# Tuning a nanobody against an archaeal glutaredoxin domain

The starting design is a nanobody (VHH) that sits against a mostly helical surface of its target, a glutaredoxin domain-containing protein from Archaea. Nothing here is measured at the bench: structures and binding outcomes alike are computed predictions.

Target sequence: MPEILLFTKPDCQKCDYIKERIPTGLDITYVDTSTPEGLAEAAYYEILGKNVPILVVDEQVVEGAIAIMSKLKELANGKA

Starting nanobody: EVQLVESGGGVVQPGGSLRLSCAASGFTFSSAIMYWYRQAAGIERELIASIFKGDITDYVDSVKGRFTISRDNSENTMYLQMNSLRAEDTGLYYCAKEDTSALGLVGVAGPPVYWGQGTLVTVSS

In silico complex, binder last:
Amino acid sequence: MPEILLFTKPDCQKCDYIKERIPTGLDITYVDTSTPEGLAEAAYYEILGKNVPILVVDEQVVEGAIAIMSKLKELANGKA
Amino acid sequence: EVQLVESGGGVVQPGGSLRLSCAASGFTFSSAIMYWYRQAAGIERELIASIFKGDITDYVDSVKGRFTISRDNSENTMYLQMNSLRAEDTGLYYCAKEDTSALGLVGVAGPPVYWGQGTLVTVSS
């Protein structure tokens, strides 16, 4: 299974929406961009100028609640 | 009983505009997360716009800047304003409401939704 990172922050309705609806069988690593560690991780993936929620799957960056949920459902349904 | 009734579809030329309506009943409208989907012939339904509590919205790239989702809580009605319409926007448009009572039971398919009957939008030259 590819590594799945979900970048979030506190007080983020779209982030909470996604967290509540993650399909079963996915191993999600949550990255809190309000922390120094999370900010450093976002810098590594070159997403600092983008609004959370952001999903990173291997090298693919996916932005926005609709696109992120679509990608998560694809990963769960396809189950590589 | 959740009921969703779409209206406002029709035939329009490319570049034209339409406003779709979704009359809702049977649930607390102002706090519900609601959606617009569309379905072209031979294709699965596509989620194109979402509206969250506090009227926070999200869109797929293909409609960003052209479509606007909104709602009027006093009328229990959700809207989709569609501008700069293109032939590829032709399809059956559905409003939907997520069944939040099932969030803890979802599998790979996600939580169930309640659907309206759909309203047809045809963009033809």

Residues are numbered sequentially along each chain, without an antibody numbering scheme.

In the binder's CDR2, Asp58 forms a salt bridge with target Lys14 and hydrogen-bonds to the backbone of target Ala65 and Ile66. Binder Leu47, Ser50 and Val60 gather around that isoleucine. Target Tyr17 meets binder Ile33, Tyr35 and Phe52, while Glu98 and Leu103 of CDR3 engage target Arg21.

Each design below makes swaps in the best nanobody so far, called the reference, and is compared with it.

## 1. Phe52Ile

Does the Phe52Ile design hold on to the target more tightly?

Result: Seemingly yes; predicted binding improves.

In CDR2, Phe52 rests against target Tyr17. Isoleucine keeps that contact and also reaches target Gln13 and Lys14, so the branched side chain may fit this helix better than a flat ring. The gain comes although binder Lys53 loses its backbone hydrogen bond to target Gln13 and binder Glu98 sits less snugly against target Arg21. This design becomes the reference.

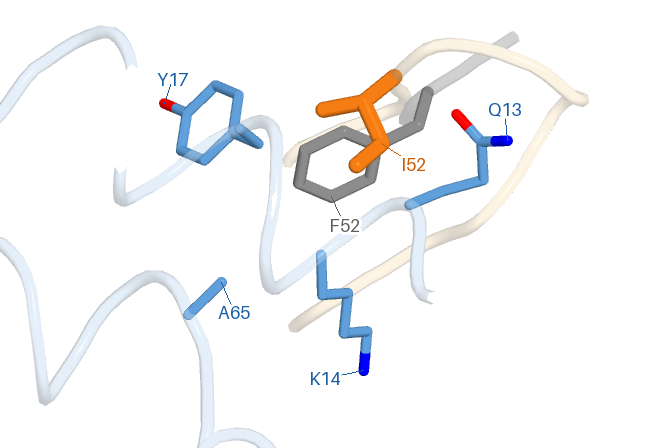
Phe52Ile, with the old side chain gray, the new one orange, and target Gln13, Lys14, Tyr17 and Ala65 blue. Throughout, dashed lines are the polar contacts of just the one model drawn; the discussion ignores those that don't recur across predictions.

## 2. Ala109Gly

If we swap in Ala109Gly, does the binder hold the target any differently?

Result: Yes, its predicted hold is far weaker.

Ala109 in CDR3 only grazes target Lys73, yet with glycine the binder cannot be placed reliably. Glycine may loosen the loop, but so faint a contact does not explain the loss. The reference is unchanged.

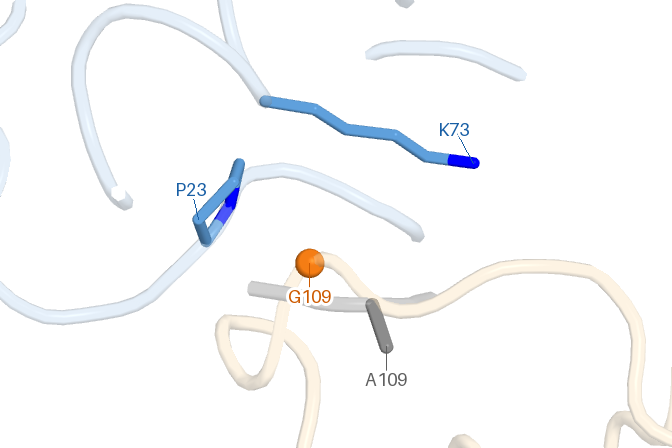
Ala109Gly with target Pro23 and Lys73.

## 3. Ile52Val/Asp58Lys

Claim: Ile52Val/Asp58Lys binds better than the reference. Agree or disagree?

Result: Disagree; it is predicted to bind far worse.

No dependable bound arrangement emerges from these CDR2 swaps. Valine shortens the side chain lying against target Gln13, Lys14 and Tyr17. Lysine puts a positive charge where Asp58 pairs with target Lys14. Repulsion is a plausible cause, though the swaps are not separated here. Neither is kept.

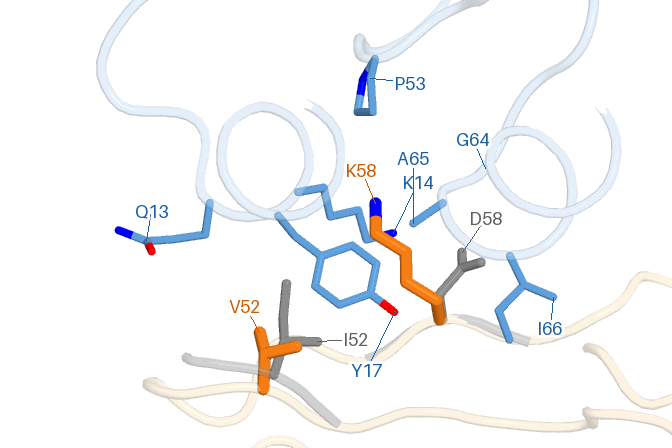
Ile52Val/Asp58Lys laid onto the reference pose, with target residues including Lys14, Tyr17, Ala65 and Ile66.

## 4. Gly107Asp

Does Gly107Asp tighten the nanobody's grip?

Result: Seemingly not; the modelled grip loosens greatly.

Gly107 in CDR3 just brushes target Pro23, and with aspartate the binder's position becomes uncertain. The loop may need a backbone shape that glycine adopts easily, or may tolerate a charge poorly here. Gly107 stays.

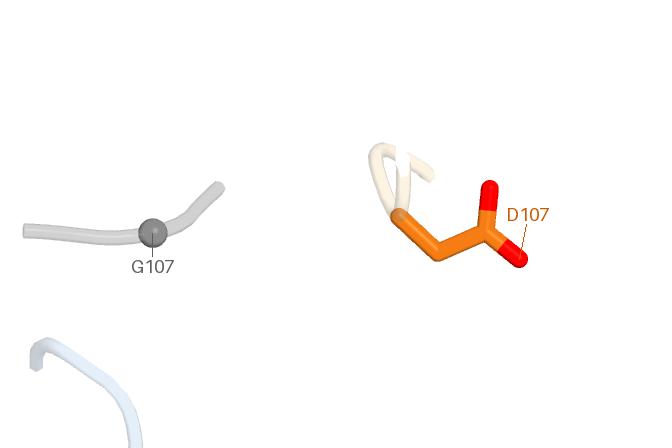
Gly107Asp laid onto the reference pose, with no target residue near enough to draw.

## 5. Val108Gln/Ala109Gly

With Val108Gln/Ala109Gly swapped in, does the hold change?

Result: Not really; it is predicted to be about the same.

In CDR3, Val108 leans on target Ala76. Glutamine does too, and adds a hydrogen bond to that residue's backbone. Gly109 still skims target Lys73, while binder Glu98 and Val106 settle against target Arg21. The glycine that is so costly alone thus seems tolerated beside Gln108, but the reference stands.

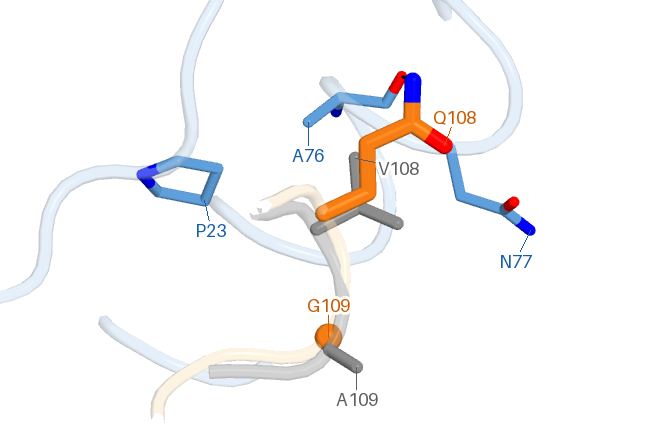
Val108Gln/Ala109Gly with target Pro23, Ala76 and Asn77.

## 6. Val108Gln

Claim: Val108Gln alone makes a better binder than the reference. Agree or disagree?

Result: Disagree; computed binding is about equal.

Glutamine again keeps valine's contact with target Ala76 and bonds to its backbone, this time also touching target Pro23. The new hydrogen bond may only repay the cost of taking the amide out of water. The reference keeps valine.

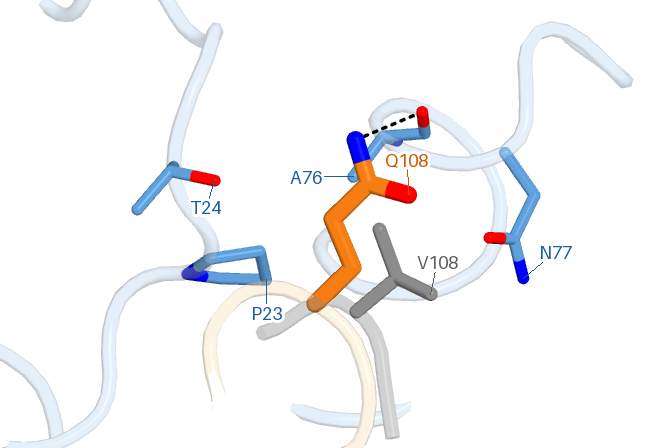
Val108Gln with target Pro23, Thr24, Ala76 and Asn77.

## 7. Gly107Asp/Val108Gln

Does the Gly107Asp/Val108Gln design cling more tightly?

Result: Seemingly not; its predicted grip is much looser.

In the reference, this stretch of CDR3 lies by target Pro23 and Ala76; after the swaps, no trustworthy placement is found. Since Val108Gln alone is neutral and Gly107Asp alone is very damaging, aspartate is the likely cause. The pair is set aside.

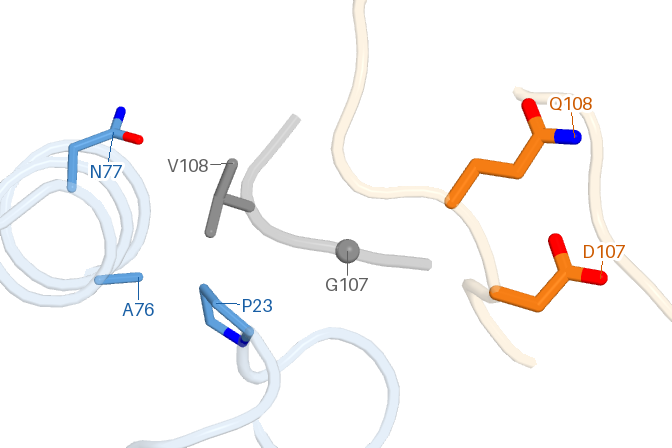
Gly107Asp/Val108Gln laid onto the reference pose, with target Pro23, Ala76 and Asn77.

## 8. Ile56Val/Val108Gln

If we swap in Ile56Val/Val108Gln, does the binder hold on any differently?

Result: Yes, it is predicted to hold on better.

Val56 in CDR2 lies against target Gln13 and Lys14 just as isoleucine does, and Gln108 adds its hydrogen bond to the backbone of target Ala76. Comparison with design 6 points to the smaller valine, acting alone or with Gln108, although its unchanged partners do not reveal why. Both swaps enter the reference.

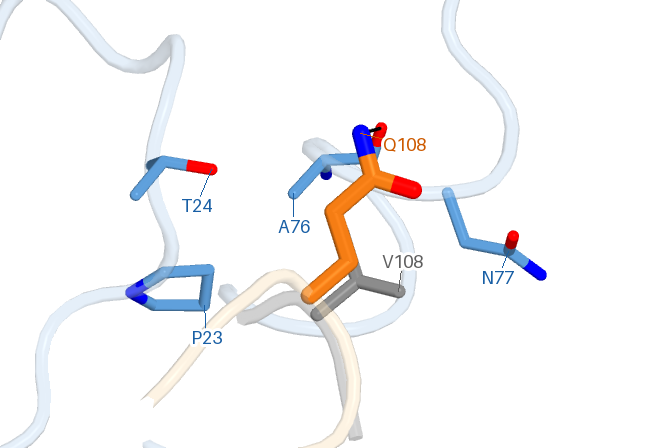
The Val108Gln swap of this pair, with target Pro23, Thr24, Ala76 and Asn77.

## 9. Asp58His

Claim: Asp58His improves on the reference. Agree or disagree?

Result: Disagree; binding is expected to be far worse.

Binder Asp58 nestles among target Lys14, Gly64, Ala65 and Ile66, where its small carboxylate can both pair with the lysine and accept backbone hydrogen bonds. With the bulkier, mostly neutral histidine, the complex is no longer modelled with confidence. Together with design 3, this suggests that the site needs a compact acid. Asp58 stays.

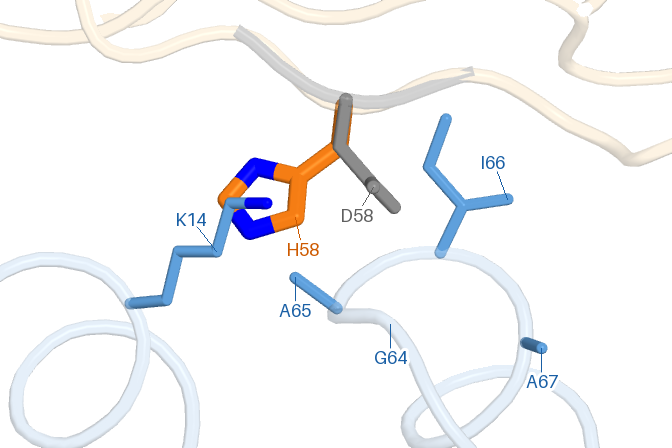
Asp58His laid onto the reference pose, with target Lys14, Gly64, Ala65, Ile66 and Ala67.

## 10. Ile33Asp/Thr100Gln

Does Ile33Asp/Thr100Gln give a firmer hold?

Result: Seemingly not; the computed hold weakens sharply.

Like isoleucine, Asp33 in CDR1 touches target Tyr17. It gains a salt bridge with target Arg21, but also sits near the negative charge of target Glu20. Position 100 in CDR3 hardly reaches Arg21 before or after. Repulsion and lost hydrophobic surface may outweigh the bridge, though neither swap is tested alone. Both are dropped.

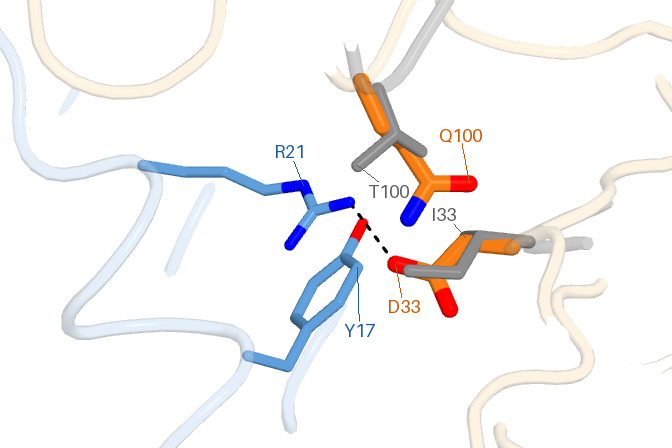
Ile33Asp/Thr100Gln with target Tyr17 and Arg21.

## 11. Thr100Glu/Gln108Ala

Does swapping in Thr100Glu/Gln108Ala alter the hold?

Result: Yes, the binder is predicted to lose much of it.

Glu100, like threonine, makes only glancing contact with target Arg21, despite their opposite charges. Ala108 gives up the hydrogen bond and close fit with target Ala76, merely brushing it along with target Pro23 and Asn77. Either a lost CDR3 foothold or an unpaired charge could be responsible. The reference stands.

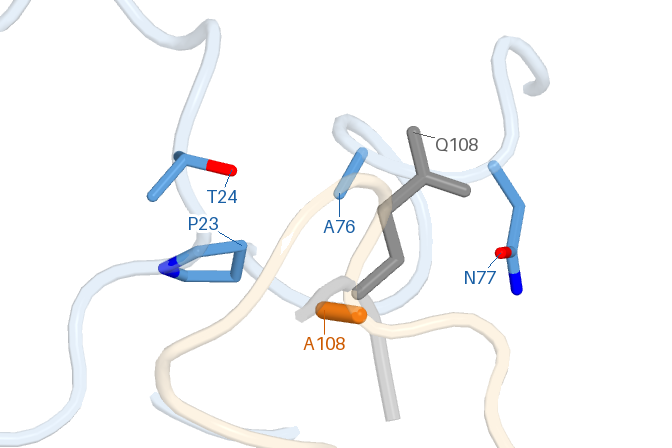
The Gln108Ala swap of this pair, with target Pro23, Thr24, Ala76 and Asn77.

## 12. Val56Thr

Claim: the Val56Thr design binds better than the reference. Agree or disagree?

Result: Disagree; modelled binding is far worse.

Threonine has nearly valine's shape, with a hydroxyl in place of a methyl. It keeps the contact with target Lys14 but loses target Gln13. Isoleucine and valine each reach both, so this spot probably prefers a nonpolar surface against the carbon stems of those side chains. Val56 stays.

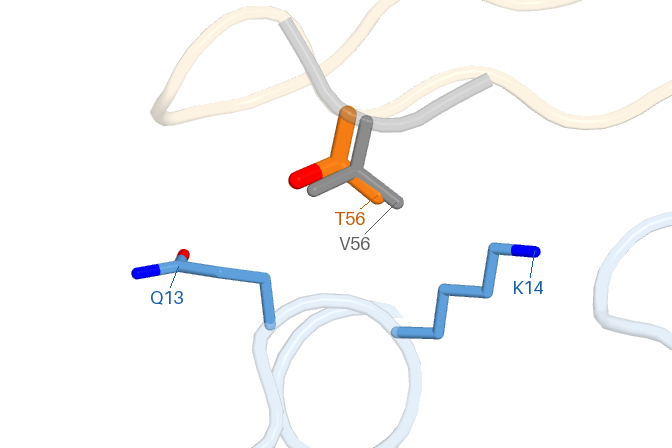
Val56Thr with target Gln13 and Lys14.

## 13. Ser50Met/Ala109Gly

Does the Ser50Met/Ala109Gly design grip more tightly?

Result: Seemingly yes; its predicted grip strengthens.

Ser50 in CDR2 touches target Ile66, whereas the longer, nonpolar methionine spans target Ile66 and Tyr17. Binder position 109 remains at the fringe of target Lys73. Filling the space between hydrophobic residues is an appealing explanation, but Ser50Met is not tested alone, so the gain belongs to the pair. Both join the reference.

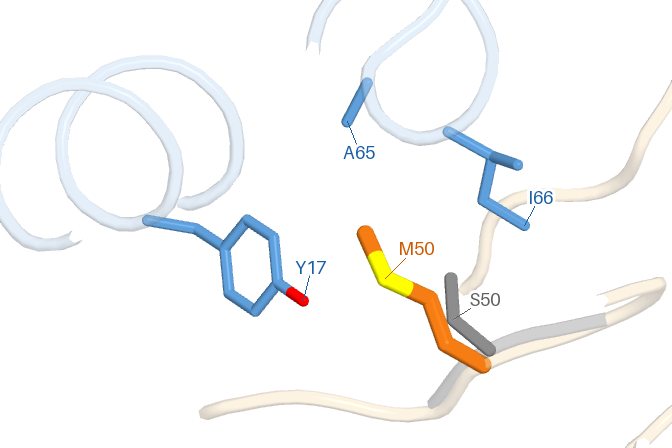
The Ser50Met swap of this pair, with target Tyr17, Ala65 and Ile66.

## 14. Tyr35Ile

If we swap in Tyr35Ile, is the hold any different?

Result: Yes, it is predicted to weaken.

Tyr35 in CDR1 both presses against target Tyr17 and hydrogen-bonds to it. Isoleucine, shorter and without a hydroxyl, makes no lasting target contact. Binder Glu98 now touches and hydrogen-bonds to Tyr17, and binder Met50 reaches target Ala65, but these apparently fail to compensate. Tyr35 stays.

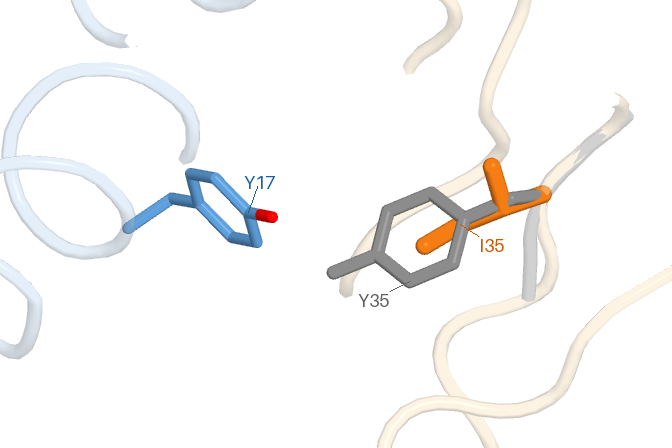
Tyr35Ile with target Tyr17.

## 15. Glu98Lys/Val106Ile

Claim: Glu98Lys/Val106Ile makes a better binder than the reference. Agree or disagree?

Result: Disagree; it is expected to bind worse.

In CDR3, Lys98 forfeits glutamate's salt bridge with target Arg21 and approaches the like charge of target Lys73. Ile106 rests on Arg21, whereas valine only grazes target Thr24. Elsewhere, binder Tyr35 and Leu103 lose their close fit with target Tyr17 and Arg21, respectively, and binder Gln108 loses its hydrogen bond to target Ala76. The charge reversal may unsettle the interface, but Ile106 could contribute. Neither is kept.

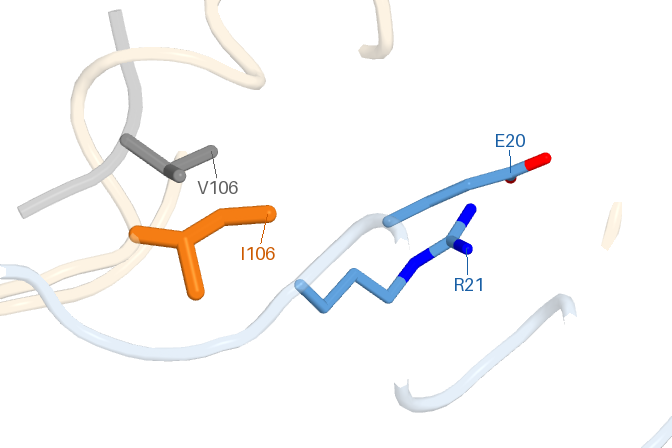
The Val106Ile swap of this pair, with target Glu20 and Arg21.

## 16. Ile52Val/Glu98Ile

Does Ile52Val/Glu98Ile hold the target more firmly?

Result: Seemingly not; the predicted hold is far looser.

The swaps trim the CDR2 side chain that meets target Gln13, Lys14 and Tyr17, and remove the CDR3 charge paired with target Arg21. No reliable binding position remains. Either loss could matter, since here, as in design 3, Ile52Val comes with the removal of an acid. The reference stands.

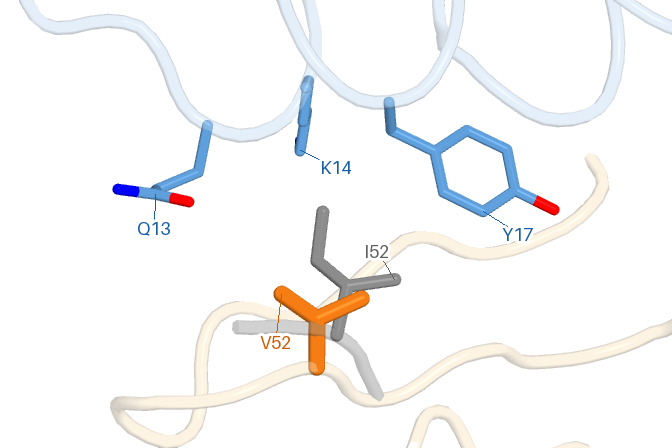
The Ile52Val swap of this pair laid onto the reference pose, with target Gln13, Lys14 and Tyr17.

## What this target wants

The best overall is design 13, which carries Ser50Met/Phe52Ile/Ile56Val/Val108Gln/Ala109Gly. It is predicted to bind far better than the start, and its interface is modelled with confidence.

Final nanobody: EVQLVESGGGVVQPGGSLRLSCAASGFTFSSAIMYWYRQAAGIERELIAMIIKGDVTDYVDSVKGRFTISRDNSENTMYLQMNSLRAEDTGLYYCAKEDTSALGLVGQGGPPVYWGQGTLVTVSS

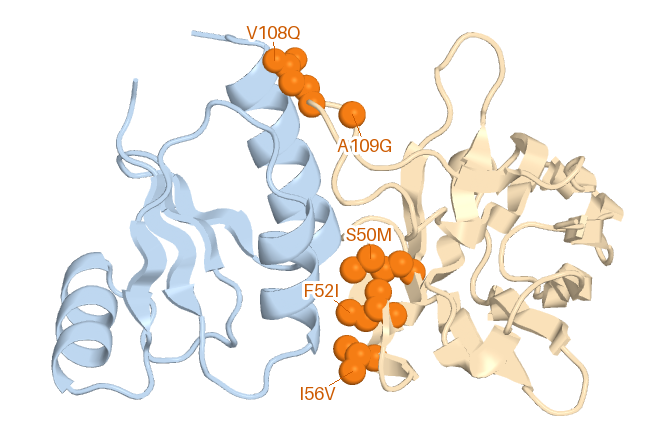
The whole final complex, with the target pale blue, the binder pale orange and side chains that differ from the start as orange spheres.

The predictions favor nonpolar cover over target Gln13, Lys14, Tyr17 and Ile66. In the binder, that means branched aliphatic residues at 33, 52 and 56, with Leu47 and Val60 beside target Ile66, Met50 reaching across to target Tyr17, and Tyr35 hydrogen-bonding to that tyrosine. They also favor two well-placed binder acids: Asp58 for target Lys14 and the backbone of Ala65 and Ile66, and, on evidence from paired swaps only, Glu98 for target Arg21. Further along CDR3, they favor keeping Gly107 and a side chain at 108 large enough to reach target Ala76.

They disfavor histidine or lysine at binder position 58, aspartate at 107, polar threonine at 56 and the shorter isoleucine at 35. An acid at 33, near target Glu20, is suspect, and glycine at 109 is tolerated only in designs that also carry Gln108.